Fitting a minibinder to a Salmonella deaminase

A phenylalanine, with its flat, oily ring, stands out in the largely polar site we are looking at on the Salmonella reactive intermediate/imine deaminase. Nearby, a helix displays a methionine and two arginines, and acidic loops complete the surface.

The target sequence is: MNVIINSPDAPAAVGPYVQAVKANGFIFVSGCIPLEPETNTLCPGGIKEQTRRVMMNLQAVLNADGLKFSHIVKTTCFIRDMNEFPEFNEVYESFFNGQFPARSCIEVCRLPRDALVEIEAIVSQ

The starting binder, 92 residues long, is: GRRPGDRRYLVFVEFRNKKGRDRIAAYLIVRDEDGEFRVKERNTLRANDEDRDMYYNILKDEVDEVIYASEDEVPVGAGLDKDAVLDFMRRR

Predicted complex (target, then binder):
Amino acid sequence: MNVIINSPDAPAAVGPYVQAVKANGFIFVSGCIPLEPETNTLCPGGIKEQTRRVMMNLQAVLNADGLKFSHIVKTTCFIRDMNEFPEFNEVYESFFNGQFPARSCIEVCRLPRDALVEIEAIVSQ
Amino acid sequence: GRRPGDRRYLVFVEFRNKKGRDRIAAYLIVRDEDGEFRVKERNTLRANDEDRDMYYNILKDEVDEVIYASEDEVPVGAGLDKDAVLDFMRRR
Repeated sequence: MNVIINSPDAPAAVGPYVQAVKANGFIFVSGCIPLEPETNTLCPGGIKEQTRRVMMNLQAVLNADGLKFSHIVKTTCFIRDMNEFPEFNEVYESFFNGQFPARSCIEVCRLPRDALVEIEAIVSQ
Repeated sequence: GRRPGDRRYLVFVEFRNKKGRDRIAAYLIVRDEDGEFRVKERNTLRANDEDRDMYYNILKDEVDEVIYASEDEVPVGAGLDKDAVLDFMRRR
């Protein structure tokens, strides 16, 4: 049986998805975009500010199940402009303590709400 | 990357949101060489030491001063915009 994870500290799911699903010892976290949890509106600012908001939203989902960034085994990162990858990467790196997950990062034409970044994660207990 | 000559402040304000939950409003404030304040970043954190410390540690190389303010000094929970925190900074 799959278990739904729902954190009040992360943006509410407002569509046909949940924040995360736990199944078979893994947690599959829906792509987080840089929405302010209190208002469900896009966080202003550039790639650094938006990446920070995404990572904090991801952290809130992990915290709902007592997990940390070190439990992430894979991220998939979507960014609007690969020229901004160094700035994205600096913020992304700061949330890990030297234990990095596997990662793909790709440039996309558009993200929901015109976000600059979206990150999904696979987590293992 | 911060600009030389700018001074940056991290202001934390505990408040109670419309749903009755305790939160921290975190503001990264920049004062430029001309003395003008602006909000570079605003985020909402859980009202606990873990989130506040994590947020500070991520930003500490960009921050010159940390300020803890009350909701009475910076009224963020009553539908605030950034003007309240800027007024607070100007009054200091």

All structures and effects described here come from computation, and real binding may differ. The binder meets the target through its first three strands and first helix. In each round, a script edits the running best, and the variant is compared with it.

What does Arg46Lys do on the binder's third strand? It is predicted to be neutral. Arginine packs against the target's Asp9, and lysine does the same while adding a salt bridge. Elsewhere, binder Thr44 gains a backbone hydrogen bond to target Glu36, and binder Ile58 loses touch with target Arg52. The starting design stays.

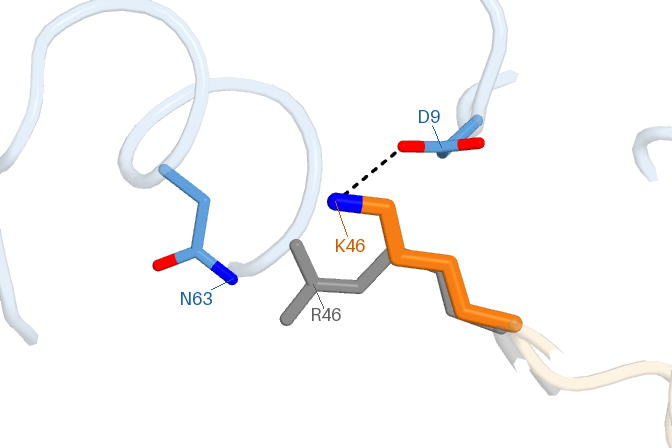
Arg46Lys near target Asp9 and Asn63, with the old side chain in gray, the new one in orange and target residues in blue. Here and below, any dashes link polar atoms that lie close in one sampled model; the text follows the consensus of the predictions, so the two can differ.

How about Ile58Ala, in the binder's helix? This is predicted to be strongly beneficial, and it becomes the running best. Alanine still rests against the target's Arg52 and Phe95, so the smaller side chain may let the helix settle more comfortably. The binder's Arg46, Glu50 and Asp51 now reach the target's Asn63, Lys68 and Met56 respectively, although its Glu41 and Asn43 lose some packing.

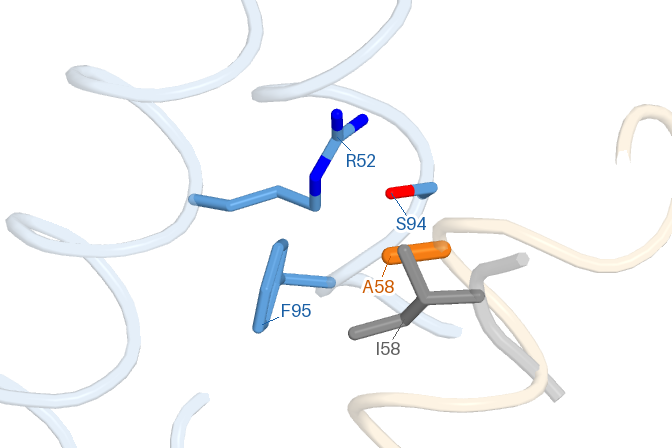
Ile58Ala beside target Arg52, Ser94 and Phe95.

What happens with Glu50Trp + Ala58Tyr? The pair is predicted to be strongly deleterious, leaving no reliable model of the complex. Binder Glu50 had a hydrogen bond to target Gln59 and a salt bridge to Lys68. Tryptophan cannot supply that charge, and tyrosine may crowd Arg52 and Phe95. Either could be responsible.

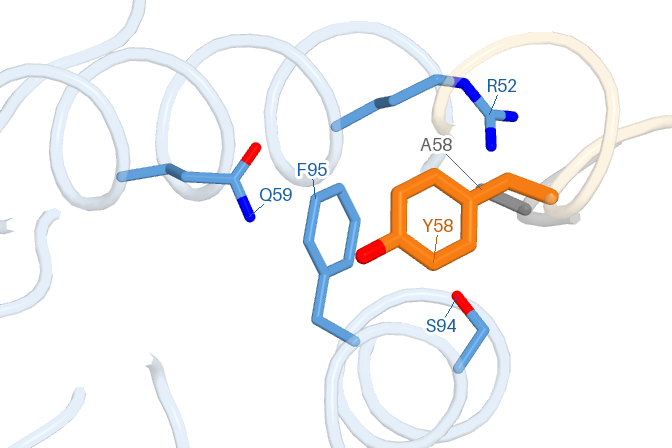
Ala58Tyr with target Arg52, Gln59, Ser94 and Phe95.

How does Arg23Lys + Met54Ala fare? The predicted effect is severely deleterious, and the binder's placement becomes uncertain. On the second strand, Arg23 pairs with the target's Asp9 and Glu38, while the helix's Met54 lies against target Gln59, Phe69 and Phe95. Lysine keeps the charge, but alanine gives up much of an oily side chain, making it the likelier suspect.

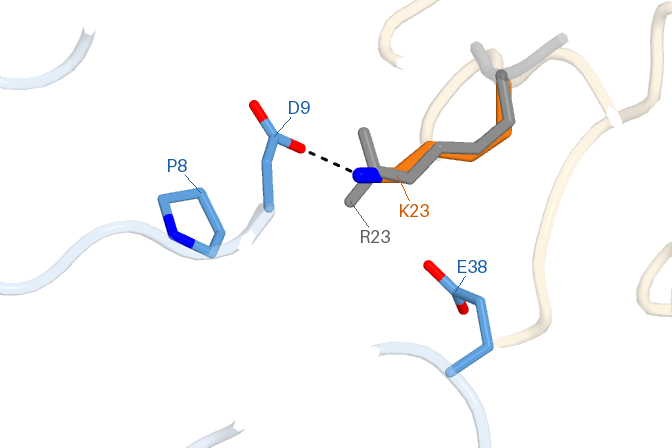
Arg23Lys among target Pro8, Asp9 and Glu38.

And Glu41Gln + Tyr55Glu? Together they are predicted to be highly deleterious, with no dependable binding arrangement. Glutamine removes the charge that binder Glu41 uses to pair with target Arg52. Binder Tyr55 only grazes that arginine, but trading its ring for an acid could disturb the helix's packing. The two effects cannot be separated.

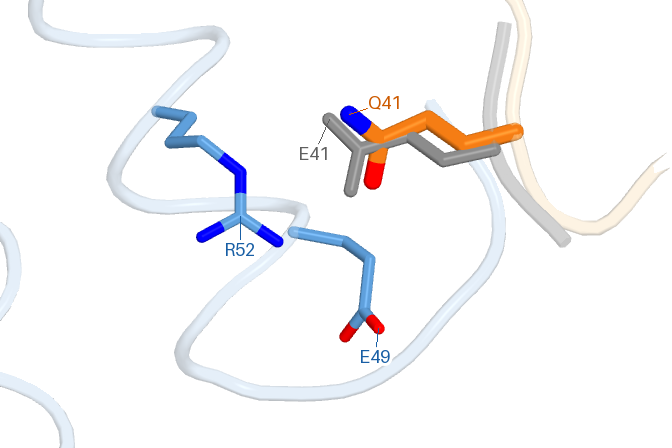
Glu41Gln near target Glu49 and Arg52, with the variant overlaid on the earlier pose.

What does Leu59Tyr do in the binder's helix? This single edit is predicted to be strongly deleterious. Leucine packs against the target's Arg52, whereas the tyrosine variant finds no convincing fit. The longer, rigid ring probably needs more room than this spot offers.

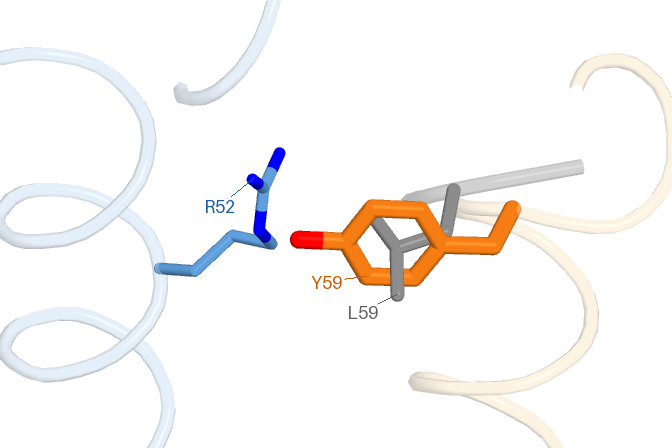
Leu59Tyr next to target Arg52, with the variant overlaid on the earlier pose.

What comes of Phe15Tyr + Asn43Thr? The combination is predicted to be beneficial, and both edits join the running best. On the first strand, Tyr15 brushes the target's Glu38, where phenylalanine had no consistent contact. On the third, Thr43 keeps asparagine's hydrogen bond to target Arg53. Threonine generally suits strands, which may help, but these small contact changes do not explain the gain or assign it to either edit.

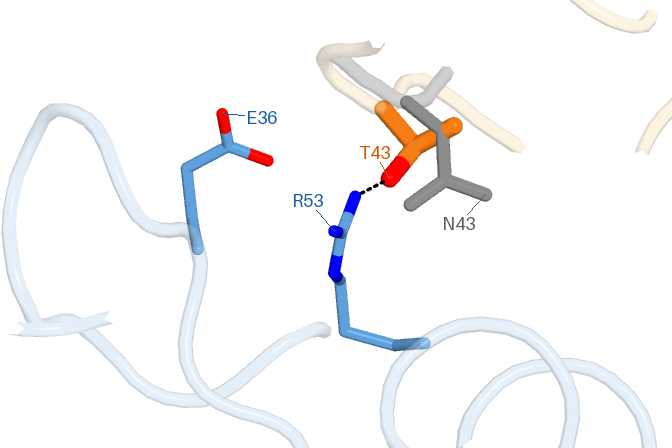
Asn43Thr with target Glu36 and Arg53.

How does Glu41Tyr play out? It is predicted to be deleterious by a wide margin. Binder Glu41 sits close to the like-charged target Glu49 but forms a salt bridge with Arg52. Tyrosine still packs on Glu49 and offers Arg52 a hydrogen bond. The salt bridge seems to be worth more than relief from the neighbouring negative charge.

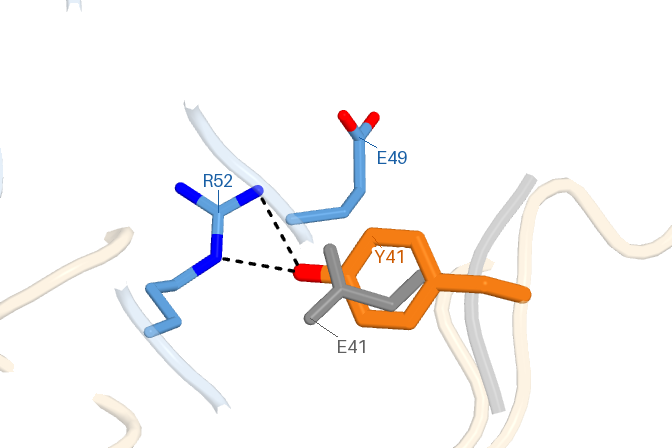
Glu41Tyr beside target Glu49 and Arg52.

What about Thr43Asp + Asn57Ser? The prediction is strongly deleterious, with no settled position for the binder. Its Thr43 was hydrogen bonded to target Arg53, and its Asn57 lightly touched Ser94. Aspartate might look a natural partner for arginine, but it suits strands poorly and would sit near the target's acidic Glu36. The serine may contribute too.

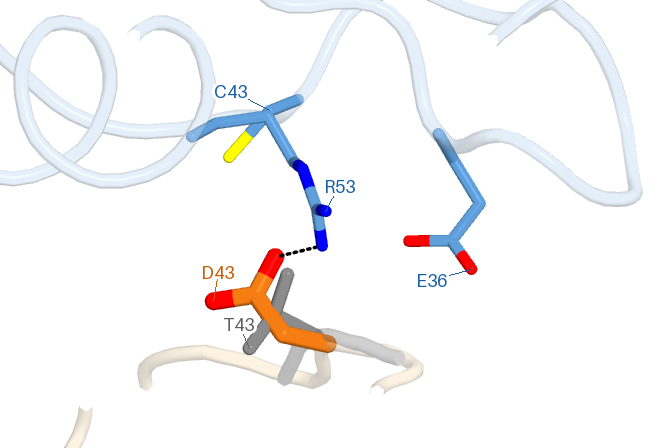
Thr43Asp near target Glu36, Cys43 and Arg53.

Where does Arg42Leu lead? It is predicted to be deleterious, though less drastically. The binder's Arg42 forms a salt bridge with target Glu36, which leucine only skims. Binder Leu80 picks up packing against that glutamate, but this apparently cannot replace the charge pairing.

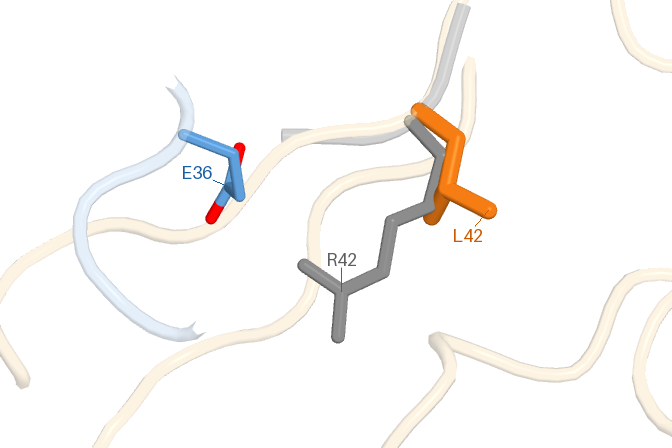
Arg42Leu next to target Glu36.

What is the effect of Arg46Met + Ala58Val? These edits are predicted to be severely deleterious, and no trustworthy complex emerges. Binder Arg46 lay against target Asp9 and hydrogen bonded to Asn63, polar partners that methionine serves poorly. Valine brings branching back beside Arg52 and Phe95, where alanine outperformed isoleucine. Both are plausible causes.

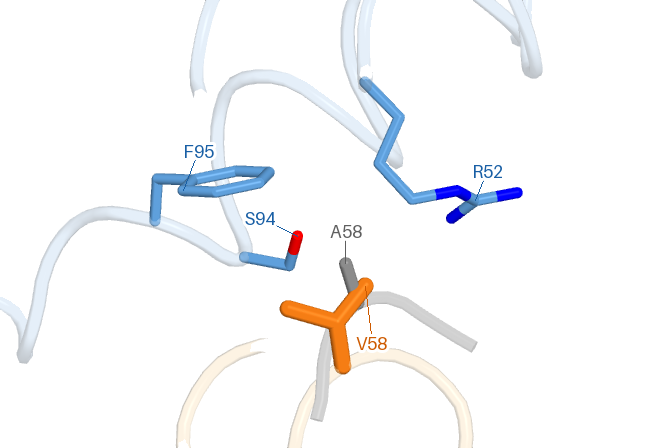
Ala58Val with target Arg52, Ser94 and Phe95.

How do things go with Asn17Ser + Met54Lys? The outcome is predicted to be strongly deleterious, without a clear bound arrangement. Serine may be too short to keep binder Asn17's hydrogen bond to target Glu38. Lysine, meanwhile, puts a charge where methionine nestled against the target's Met56, Phe69 and Phe95, which could be costly in such an oily patch.

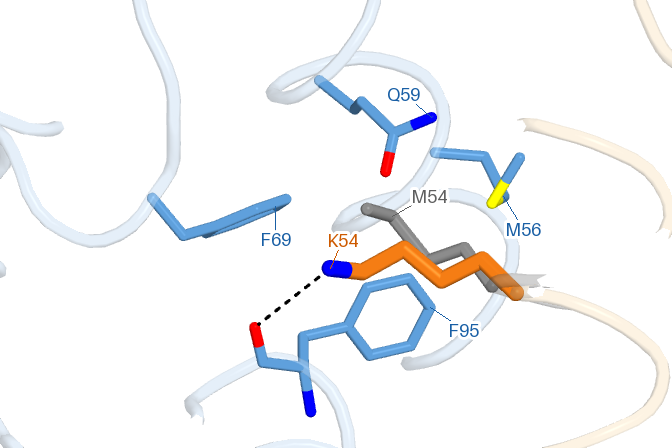
Met54Lys among target Met56, Gln59, Phe69 and Phe95.

What does Arg23Lys do alone? It is predicted to be neutral, so the running best keeps arginine. Lysine preserves the salt bridges to target Asp9 and Glu38. The hydrogen bond to the backbone of target Pro8 passes to binder Arg21, which stops packing on that proline. Positive charge appears to be what counts here, which points to Met54Ala as the trouble in the earlier pair, although the design has changed since.

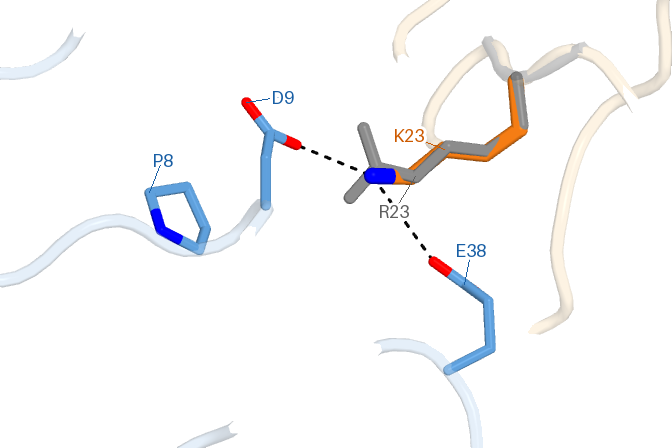
Arg23Lys beside target Pro8, Asp9 and Glu38.

And Asn17His + Met54Phe? This pairing is predicted to be highly deleterious, and the binder cannot be placed with confidence. Histidine changes the shape of the group that meets target Glu38. Phenylalanine stays hydrophobic, but its ring may not fit where methionine bends between the target's Met56 and Phe95. Neither edit is tested alone.

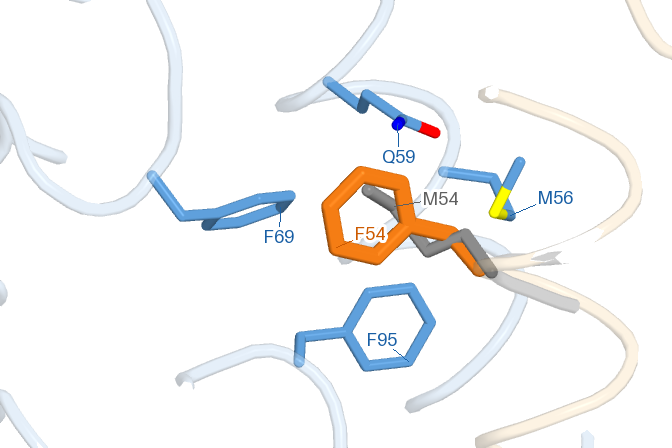
Met54Phe with target Met56, Gln59, Phe69 and Phe95.

What follows from Glu50Leu + Asp51Asn? A strongly deleterious effect is predicted, with no credible docking. In the running best, binder Glu50 only just reaches target Gln59 and Asn63, while Asp51 packs on Met56. Such modest contacts do not explain the result. Both edits remove acids near the helix's start, where negative charge often stabilizes a helix, so the cost may lie within the binder.

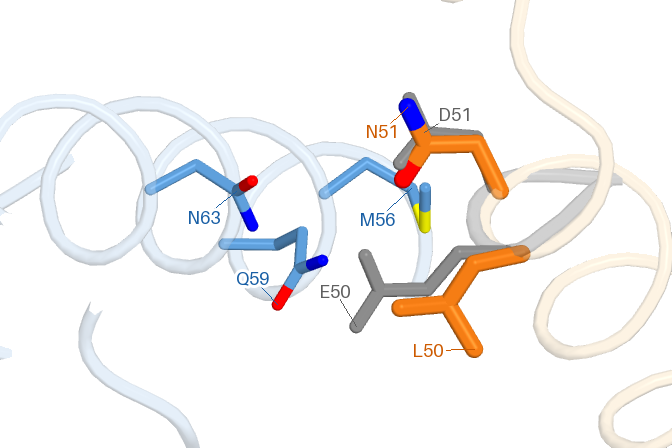
Glu50Leu + Asp51Asn near target Met56, Gln59 and Asn63, with the variant overlaid on the earlier pose.

How does the design respond to Glu41Leu + Arg46Tyr? The change is predicted to be severely deleterious, leaving the complex ill defined. Leucine cannot form the salt bridge to target Arg52, and tyrosine takes away the positive charge beside target Asp9. The first loss echoes Glu41Tyr, but both may matter.

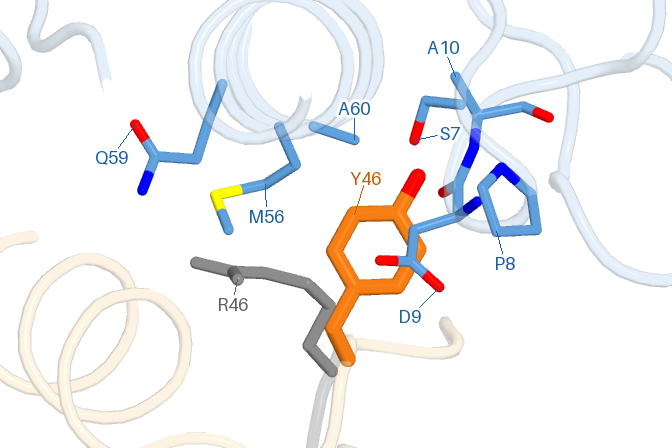
Arg46Tyr near target Pro8, Asp9, Met56 and Gln59, with the variant overlaid on the earlier pose.

What about Thr44Lys + Met54Ser? They are predicted to be strongly deleterious, and no firm binding geometry is found. Binder Thr44 makes backbone hydrogen bonds to target Glu36 and Arg53, bonds to Glu36 through its side chain, and packs on Glu38. Lysine complements those acids but may be too long for so close a fit. Serine also strips away the oily contact with target Phe95.

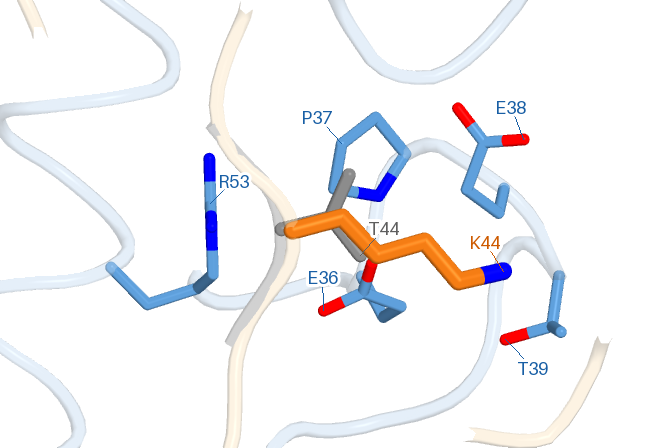
Thr44Lys by target Glu36, Pro37, Glu38 and Arg53, with the variant overlaid on the earlier pose.

What does Thr44His + Arg46Met bring? It is predicted to be highly deleterious, again with an unreliable placement. Histidine replaces a compact hydroxyl-bearing side chain with a ring against the target's Glu36 loop, and methionine drops the charge near Asp9. Arg46Met has now appeared in two unfavorable pairs, but never alone, so the blame remains open.

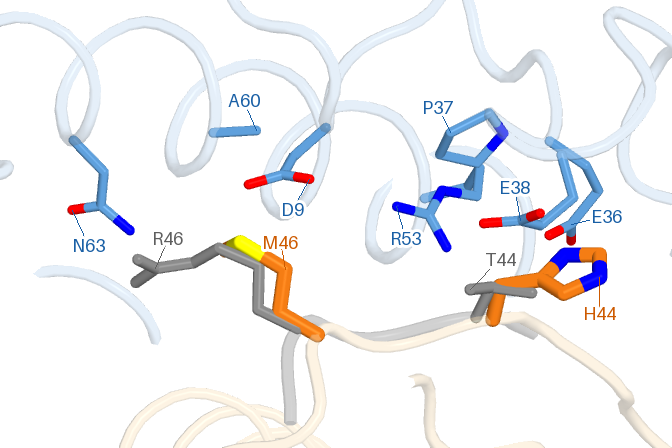
Thr44His + Arg46Met with target Asp9, Glu36, Glu38, Arg53 and Asn63.

How does Arg46Lys + Met54Leu turn out? The pair is predicted to be beneficial and becomes the running best. Lysine gives up the target's Asn63 but gains a salt bridge to Asp9. Leucine loses target Phe69 while keeping Met56, Gln59 and Phe95, and binder Asp51 gains a hydrogen bond to Gln59. Arg46Lys was neutral in the starting design, which hints that the compact, helix-friendly leucine helps, but the changed background leaves that uncertain.

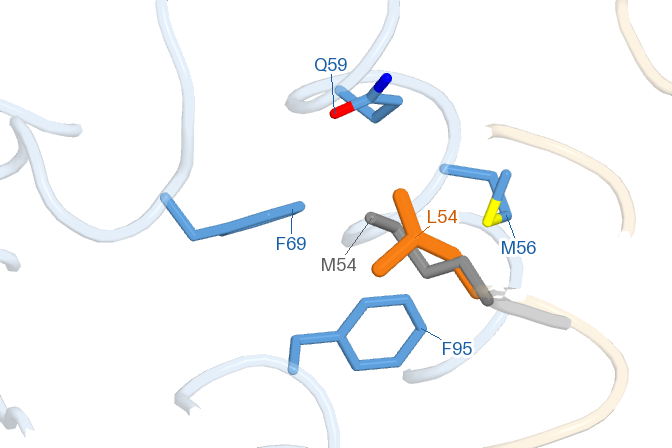
Met54Leu among target Met56, Gln59, Phe69 and Phe95.

The best design overall carries Phe15Tyr + Asn43Thr + Arg46Lys + Met54Leu + Ile58Ala. It is predicted to be a large improvement on the start, with a confidently modelled interface.

Its sequence is: GRRPGDRRYLVFVEYRNKKGRDRIAAYLIVRDEDGEFRVKERTTLKANDEDRDLYYNALKDEVDEVIYASEDEVPVGAGLDKDAVLDFMRRR

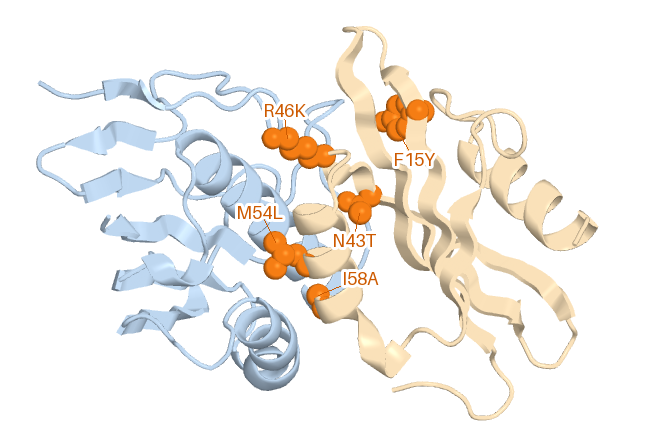
The final complex, with the target in pale blue, the binder in pale orange and side chains that differ from the start as orange spheres.

So what does this target want? Against its Phe95, Met56 and Arg52, the predictions favor a closely fitted binder helix, with alanine at 58, leucine or methionine at 54, and leucine at 59. For its acidic Asp9 and Glu38, they favor arginine or lysine at binder positions 23 and 46. Binder Glu41 answers the target's Arg52, and Arg42 is preferred to leucine near Glu36. The best design also keeps compact hydrogen bonders at 17, 43 and 44, facing the target's Glu36, Glu38 and Arg53, and acids at 50 and 51, near its Gln59 and Lys68.

The clearest things to avoid are extra bulk at binder positions 58 and 59 and losing the charge at 41 or 42. On the weaker evidence of paired edits, the predictions also disfavor tiny, charged or aromatic side chains at 54, larger ones at 44, and uncharged ones at 46.